# Designing a small helical binder for an ANTAR domain protein

An arginine with a long, positively charged side chain stands beside a patch of alanine, leucine and valine on the target, an ANTAR domain-containing protein from Paraburkholderia. More arginines, several serines and a glutamate surround this helical site, which a 93-residue minibinder faces with its second and third helices.

Target sequence: MTEKTANRRVTKSSQCKATRSLIESRYALELARGSSVIASALTQSSLMQAVGEALSAFVANHGTEDLDVFVLVLGERLIQRDRADAAEMIGNWRPVGSRQS

Starting binder sequence: MSKEEKFLKKLKEIEKKSKKLSPELQKQIKDLIELLKEGYNKENKEDREEYFKFAQSFREKLAKENSDEQLQEILELLKEIIKEYLGEDYEEQ

The predicted pose of the binder on its target:
């Protein structure tokens, strides 16, 4: 009986928290600003605009490499603030330039 | 000097200390300082708490992921500043 669990822990599970932790530290200011502005949005239209502006600015400044984890962390913070509607919109957002390759 | 001026002076001293760190760590300390400045000026308590939580999480993760002694000293100073100037959830009146 082989120890496949140890093999998987070495390559994958030990890195997930580190990657999220890095994003939380590297983009803490963007997360705090985004959370504040998005949570202030009271209409569907203003929410869509706040989400688009926050995520478009992130992509413009930092590219798309860390976008998926940034979106997850930002969404989690908005769920904690009772804004699951915002978290859903953030998770569905796509940058204009990411349609192929 | 005012409480705000003392706060800003302490942050300037920390930024100066951070110049001995790697460029990546210097940027991270600068971002943490900006978080504290923005959080200090938030009028909405829930927003200040959000900034405080991110600042604490940021500091703790930097401390966990780095063993640089100069960085650890800076992070301990920031811990004190966060408690004194943004820590209303512990020391409120």
């Amino acid at each position: 009986m082989t120890e496949k669990t140890a093999n998987r822990r070495v390559t994958k599970s030990s890195q997930c928290k580190a990657t999220r932790s890095l994003i939380e530290s590297r983009y803490a200011l963007e997360l705090a600003r985004g959370s504040s502005v998005i949570a202030s949005a009271l209409t569907q239209s203003s929410l869509m605009q706040a989400v688009g502006e926050a995520l478009s600015a992130f992509v413009a400044n930092h590219g798309t490499e860390d976008l998926d984890v940034f979106v997850l962390v930002l969404g989690e913070r908005l769920i904690q603030r009772d804004r699951a509607d915002a978290a859903e919109m953030i998770g569905n957002w796509r940058p204009v330039g990411s349609r192929q390759s | 000097m005012s409480k705000e001026e003392k706060f800003l002076k302490k942050l300037k001293e920390i930024e100066k200390k951070s110049k001995k760190l790697s460029p990546e760590l210097q940027k991270q300390i600068k971002d943490l300082i900006e978080l504290l400045k923005e959080g200090y000026n938030k009028e909405n308590k829930e927003d200040r708490e959000e900034y405080f939580k991110f600042a604490q999480s940021f500091r703790e993760k930097l401390a966990k992921e780095n063993s640089d002694e100069q960085l650890q000293e800076i992070l301990e100073l920031l811990k004190e500043i966060i408690k004194e100037y943004l820590g209303e959830d512990y020391e409120e009146q």

All structures and binding effects here are computed rather than measured, and they may be mistaken. Each variant is built on the baseline, the best design so far, and compared with it. Replacements always refer to the binder.

## Helices 2 and 3 across the site

What happens with Gln28Phe and Glu34Arg, both in helix 2? Predicted affinity falls, and the starting design remains the baseline. Gln28 only grazes the target's Ser25, whereas Glu34 rests against its Leu29 and forms a salt bridge with its Arg33. The variant has no reliable bound arrangement to inspect. Putting a positive charge beside Arg33 is a plausible cause, though the bulky phenylalanine may contribute.

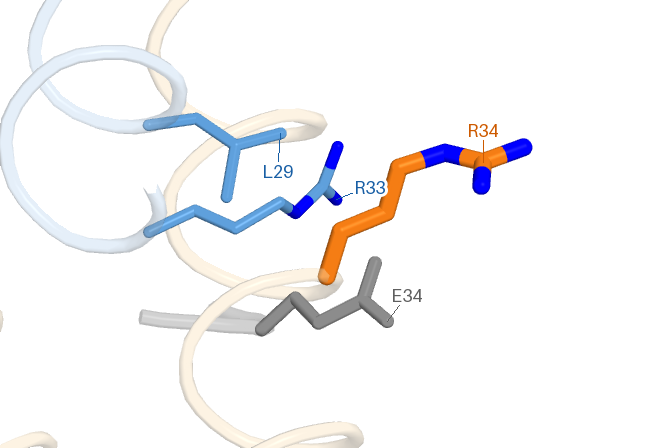
Glu34Arg near the target's Leu29 and Arg33, with the old side chain gray, the new one orange and target residues blue, as in all the close-ups. These views use one predicted model apiece and draw its polar contacts as dashes; the description keeps to bonds found in a majority of the models.

How do Glu50Asp and Lys61Ser in helix 3 compare? Predicted affinity rises sharply, and this variant becomes the baseline. Glu50 hydrogen-bonds to the target's Ser35, pairs with Arg77 and leans on Arg81. The shorter aspartate keeps these interactions and adds a salt bridge to Arg81, so it may hold its charge better between the arginines. Position 61 gives up its salt bridge to the target's Glu24 and now just brushes Ser21 and Ser25. The aspartate is the likelier source of the gain, but its effect is not isolated.

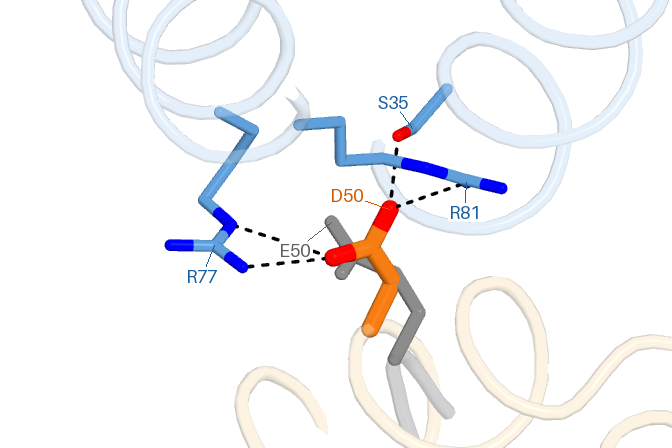
Glu50Asp with the target's Ser35, Arg77 and Arg81.

What follows from Leu35Lys in helix 2 with Lys53Glu in helix 3? The pair is expected to hurt badly and is dropped. Leu35 lies against the target's Ala28 and Leu29, a nonpolar surface that offers little to a charged lysine. Lys53 sits against the like-charged Arg77, where glutamate seems reasonable. No dependable complex emerges, but chemistry casts more suspicion on losing the leucine.

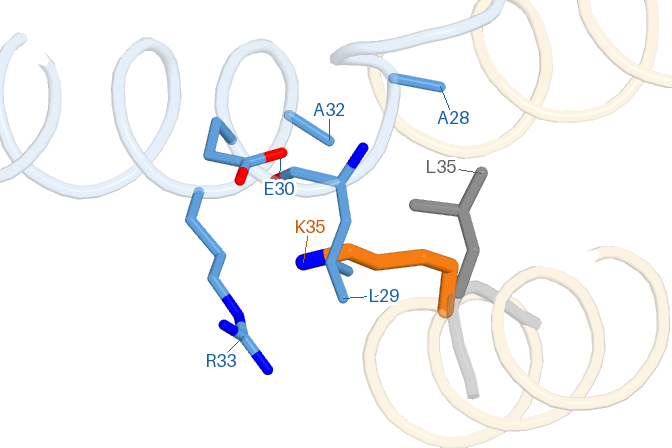
Leu35Lys, laid onto the earlier design's pose, with the target's Ala28, Leu29, Glu30, Ala32 and Arg33.

And if Lys53Glu comes with Phe58Ala, also in helix 3? Predicted affinity is about unchanged, so the baseline stays. Glu53 forms a salt bridge with the target's Arg77, while Ala58 keeps the phenylalanine's contact with Ser25 but no longer reaches Ala28. Elsewhere, the binder's Ser61 gains a hydrogen bond to the target's Glu24. Gains and losses may cancel. Glutamate can evidently be accommodated at 53, which points further to Leu35Lys as the previous variant's problem.

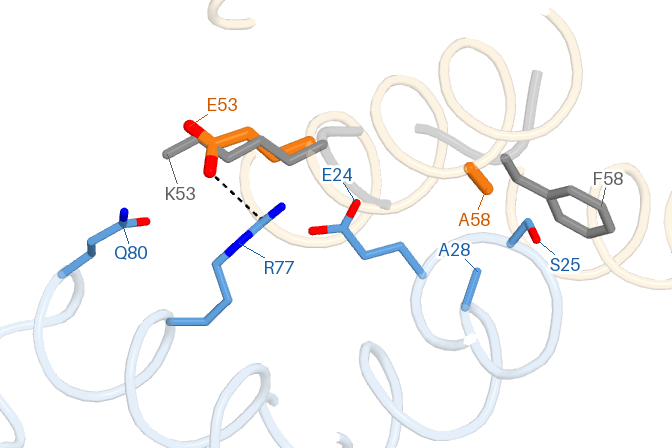
Phe58Ala and Lys53Glu with the target's Glu24, Ser25, Ala28, Arg77 and Gln80.

What is the effect of Glu38Tyr in helix 2 with Lys53Asp? Predicted affinity falls steeply, and neither is kept. Tyrosine lacks the charge that lets Glu38 form a salt bridge with the target's Arg33. Aspartate at 53 removes a like charge beside Arg77, though it has less reach than glutamate. The binder's placement becomes uncertain, so the lost salt bridge is only a candidate explanation.

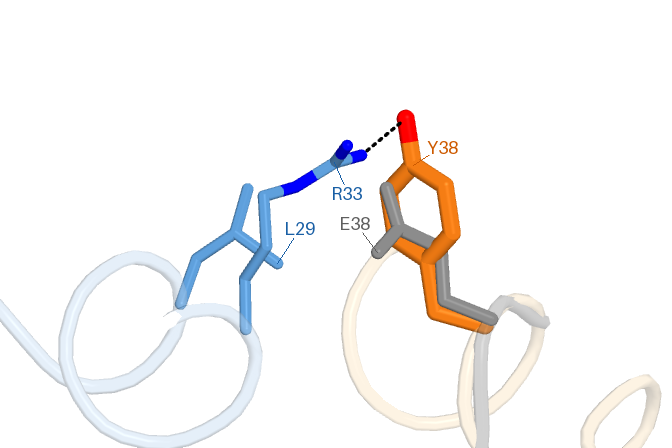
Glu38Tyr near the target's Leu29 and Arg33.

How does helix 3 respond to Phe58His and Ser61Ile? Together they are expected to help greatly, and both enter the baseline. Like the phenylalanine, His58 lies against the target's Ser25 and Ala28, but its polar ring also hydrogen-bonds to the side chain and backbone of Ser25. Ile61 settles against that same residue, which Ser61 hardly reached. The binder's Tyr51 and Glu65 also gain contact with the target's Arg33 and Leu22, respectively. Hydrogen bonding and closer packing around Ser25 probably share in the gain.

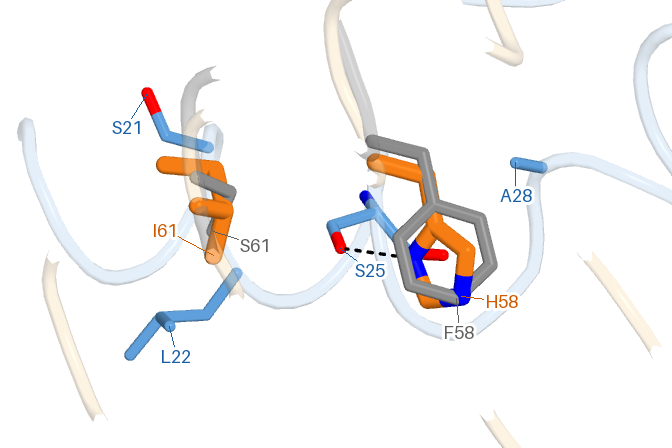
Phe58His and Ser61Ile with the target's Ser21, Leu22, Ser25 and Ala28.

## The connecting loop and the arginine-rich edge

What comes of Lys42Thr, in the loop between these helices, with Asp47Tyr in helix 3? Predicted affinity falls a long way, and the baseline holds. Lys42 and Asp47 each hydrogen-bond to the target's Ser36, and Asp47 also pairs with Arg81. No convincing complex is found for the variant. Threonine may be too short, and tyrosine too large and uncharged, to preserve this polar network.

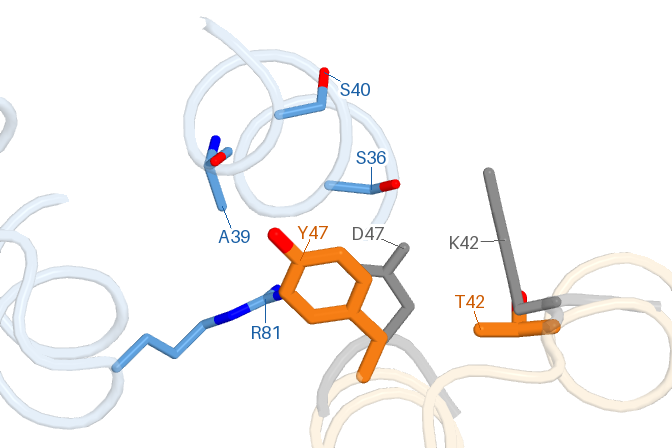
Asp47Tyr and Lys42Thr, laid onto the earlier design's pose, with the target's Ser36, Ala39, Ser40 and Arg81.

How does the design fare with Glu34Trp in helix 2 and Glu46Leu in helix 3? These are expected to hurt severely and are set aside. In this baseline, Glu34 rests on the target's Leu29, and Glu46 only skims Arg81. The variant cannot be placed with confidence, and those modest contacts do not explain so large a loss. Removing negative charge from the face that meets an arginine-rich site may matter, as may tryptophan's bulk.

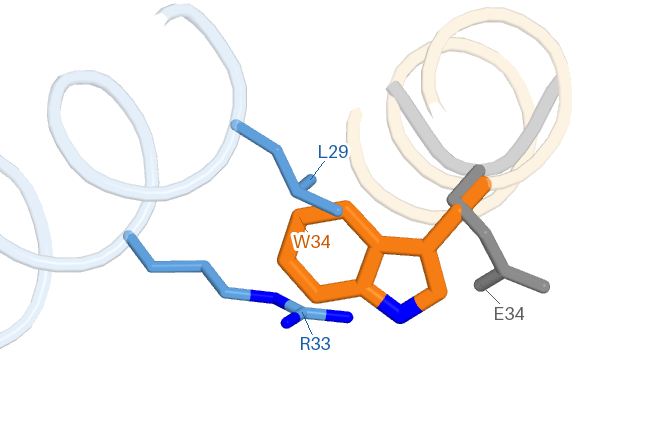
Glu34Trp, laid onto the earlier design's pose, with the target's Leu29 and Arg33.

What about Asp50Ile with Lys53Asp, a turn apart on helix 3? Predicted affinity again falls far below the baseline, which is retained. Isoleucine can make neither Asp50's hydrogen bond to the target's Ser35 nor its salt bridges to Arg77 and Arg81. No trustworthy bound structure results, suggesting that a new acid at 53, beside Arg77, cannot stand in for the one at 50. Asp53 could also be harmful itself.

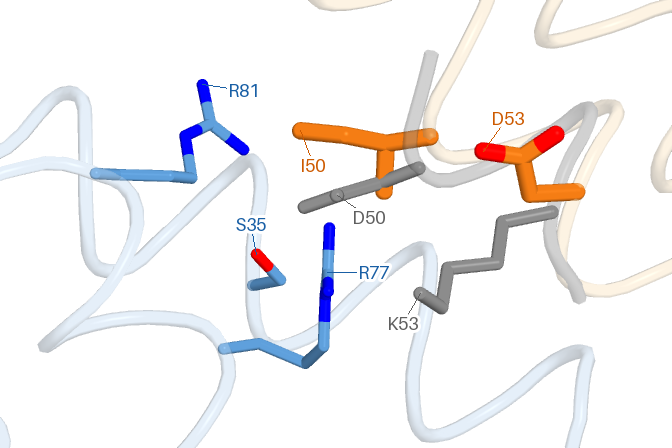
Asp50Ile and Lys53Asp, laid onto the earlier design's pose, with the target's Ser35, Arg77 and Arg81.

Where do Glu38Ile in helix 2 and Ser57Gln in helix 3 lead? They are expected to hurt considerably and are not carried forward. The salt bridge to the target's Arg33 disappears, with Ile38 only brushing Leu29 and Arg33. Position 57 swaps a faint contact with Ser25 for one with Glu24. The whole binder shifts, and its Tyr51, Phe54 and Glu65 lose contact with the target's Arg33, Val73 and Leu22, respectively. Glu38 may help hold the helices in position, although the larger residue at 57 could also displace them.

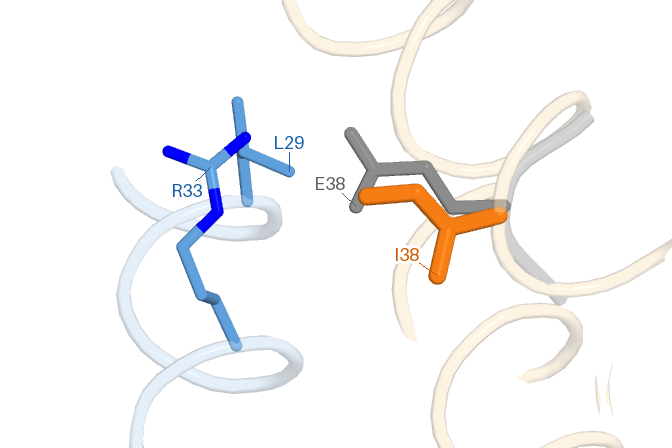
Glu38Ile near the target's Leu29 and Arg33.

What results from Glu38Met with Asp50Gln? The fall in predicted affinity is large, and both are discarded. Methionine and glutamine are neutral, so neither can keep the salt bridges from Glu38 to the target's Arg33 or from Asp50 to Arg77 and Arg81. Glutamine can still form hydrogen bonds, yet no credible complex appears. Charge probably matters at one or both positions.

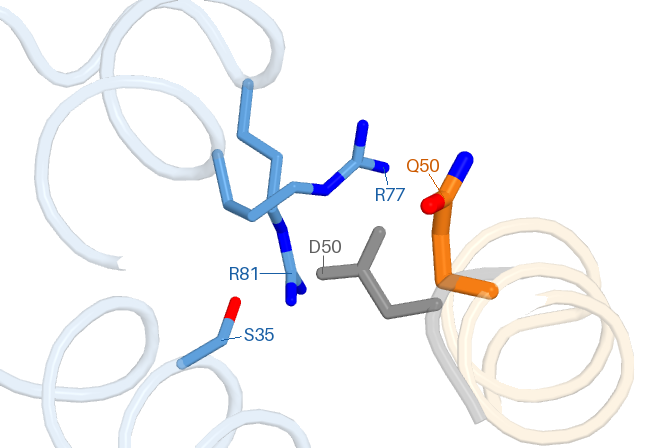
Asp50Gln, laid onto the earlier design's pose, with the target's Ser35, Arg77 and Arg81.

What do Asn44Arg in the loop and Tyr51Asp in helix 3 do? This combination is expected to hurt heavily, leaving the baseline in place. Asn44 hydrogen-bonds to the target's Arg81, which another arginine could repel. Tyr51 covers Ala32 and Arg33 with a broad ring that aspartate cannot match. The variant's binding geometry is unresolved, but the result suggests that adding an acid near an arginine is not sufficient.

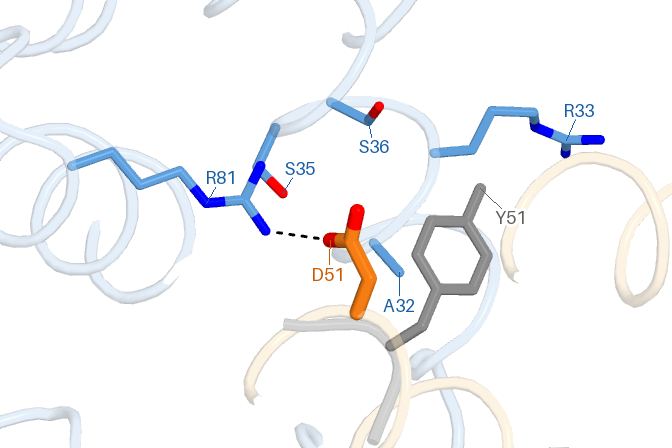
Tyr51Asp with the target's Ala32, Arg33, Ser35, Ser36 and Arg81.

## The nonpolar patch and its polar borders

How do Glu46Ala and Phe54Asn in helix 3 affect the design? Predicted affinity falls substantially, so the baseline stands. Position 46 is barely in reach of the target's Arg81 before or after. Phe54, by contrast, spans Ala28, Leu31, Ala32, Val73 and Arg77. Asparagine retains contact with the alanines and hydrogen-bonds to Arg77, but leaves Leu31 and Val73 behind. The binder's Asp50 also loses its salt bridge to Arg77. The new hydrogen bond seems a poor exchange for a ring that fills the patch.

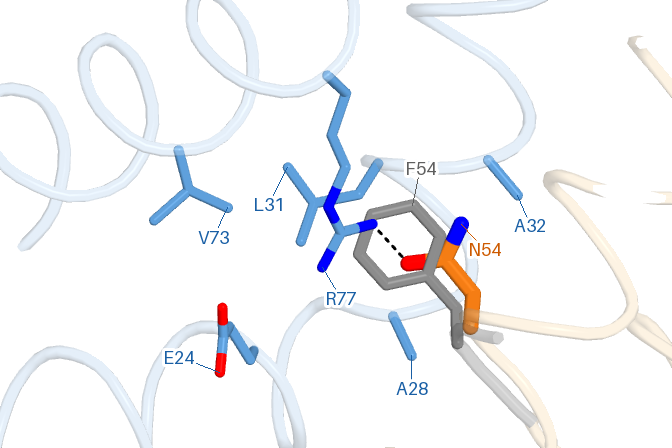
Phe54Asn with the target's Glu24, Ala28, Leu31, Ala32, Val73 and Arg77.

What changes with His58Leu and Ile61Phe, farther along helix 3? They are expected to hurt, and the baseline keeps its histidine and isoleucine. Leucine still lies against the target's Ser25 and Ala28 but cannot hydrogen-bond to Ser25. Phe61 reaches Leu22 as well as Ser25, while the binder's Glu65 loses touch with Leu22. The result supports a role for histidine's hydrogen bonds without separating it from the change at 61.

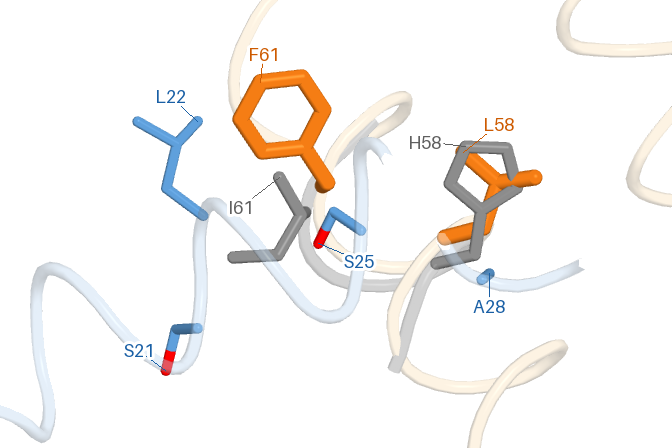
Ile61Phe and His58Leu with the target's Ser21, Leu22, Ser25 and Ala28.

What is the outcome of Asp31Val in helix 2 with Ser57Ala in helix 3? Predicted affinity rises, making this the new baseline. Asp31 just grazes the target's Leu29, and valine makes no lasting contact. Ala57 lightly touches Glu24 and Ser25, where serine brushed Ser25. The binder's Glu34 regains its salt bridge to Arg33, while His58 and Glu65 lose contact with the target's Ala28 and Leu22, respectively. These changes do not clearly explain the gain, though alanine's preference for helices may steady the binder.

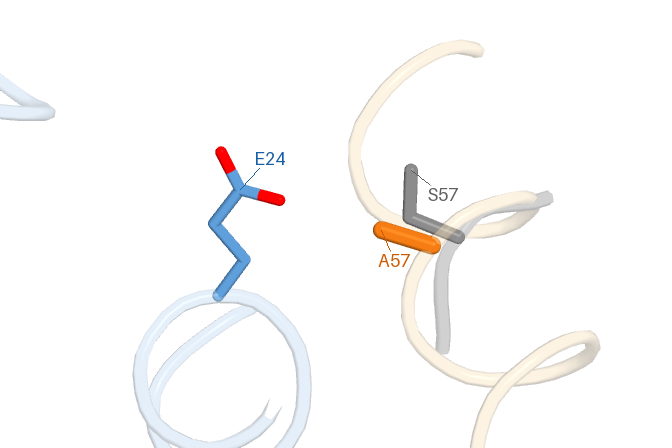
Ser57Ala near the target's Glu24.

How do Glu38Asp in helix 2 and Asp47Asn in helix 3 play out? Predicted affinity falls markedly, and neither is adopted. Asp38 still pairs with the target's Arg33. Asn47 hydrogen-bonds to Ser36, Ser40 and Arg81 but cannot form the aspartate's salt bridge with Arg81. The binder's Glu46 picks up a salt bridge there, yet in the loop Lys42 and Asn44 lose their hydrogen bonds to the target's Ser36 and Arg81, respectively. The loop's grip may depend on charge at 47, or on the reach of glutamate at 38.

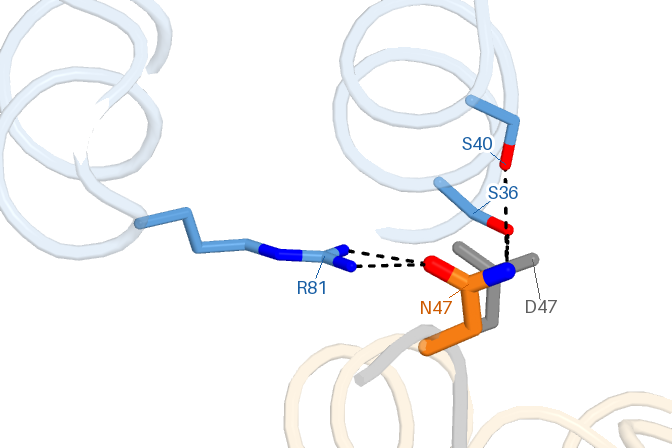
Asp47Asn with the target's Ser36, Ser40 and Arg81.

## The whole interface

The best design overall differs from the start by Asp31Val, Glu50Asp, Ser57Ala, Phe58His and Lys61Ile. Its predicted affinity is far higher, and its interface is modelled with confidence.

Final binder sequence: MSKEEKFLKKLKEIEKKSKKLSPELQKQIKVLIELLKEGYNKENKEDREDYFKFAQAHREILAKENSDEQLQEILELLKEIIKEYLGEDYEEQ

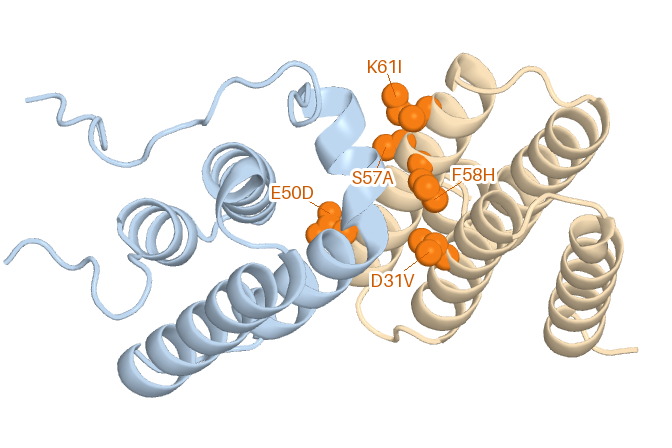
The whole final complex, with the target pale blue, the binder pale orange and side chains that differ from the start as orange spheres.

Because replacements came in pairs, the preference at any single position is an inference. The predictions favor a nonpolar center, with the binder's Phe54 over the target's Ala28, Leu31, Ala32 and Val73, Leu35 on Ala28 and Leu29, and Tyr51 across Ala32 and Arg33. Around it they favor acids of suitable length: glutamates at 34 and 38 facing Arg33, aspartate at 47 facing Ser36 and Arg81, and aspartate at 50 among Ser35, Arg77 and Arg81. The loop's Lys42 and Asn44 add hydrogen bonds along that edge.

Near the target's Ser25, the predictions favor a hydrogen-bonding histidine at 58, isoleucine at 61 and a small residue at 57. Reversing the charge at 53 brings no demonstrated gain. They argue against neutralizing or reversing the acids that meet the target's arginines, putting charged or small polar side chains in the nonpolar center, and trading hydrogen bonds for bulk alone.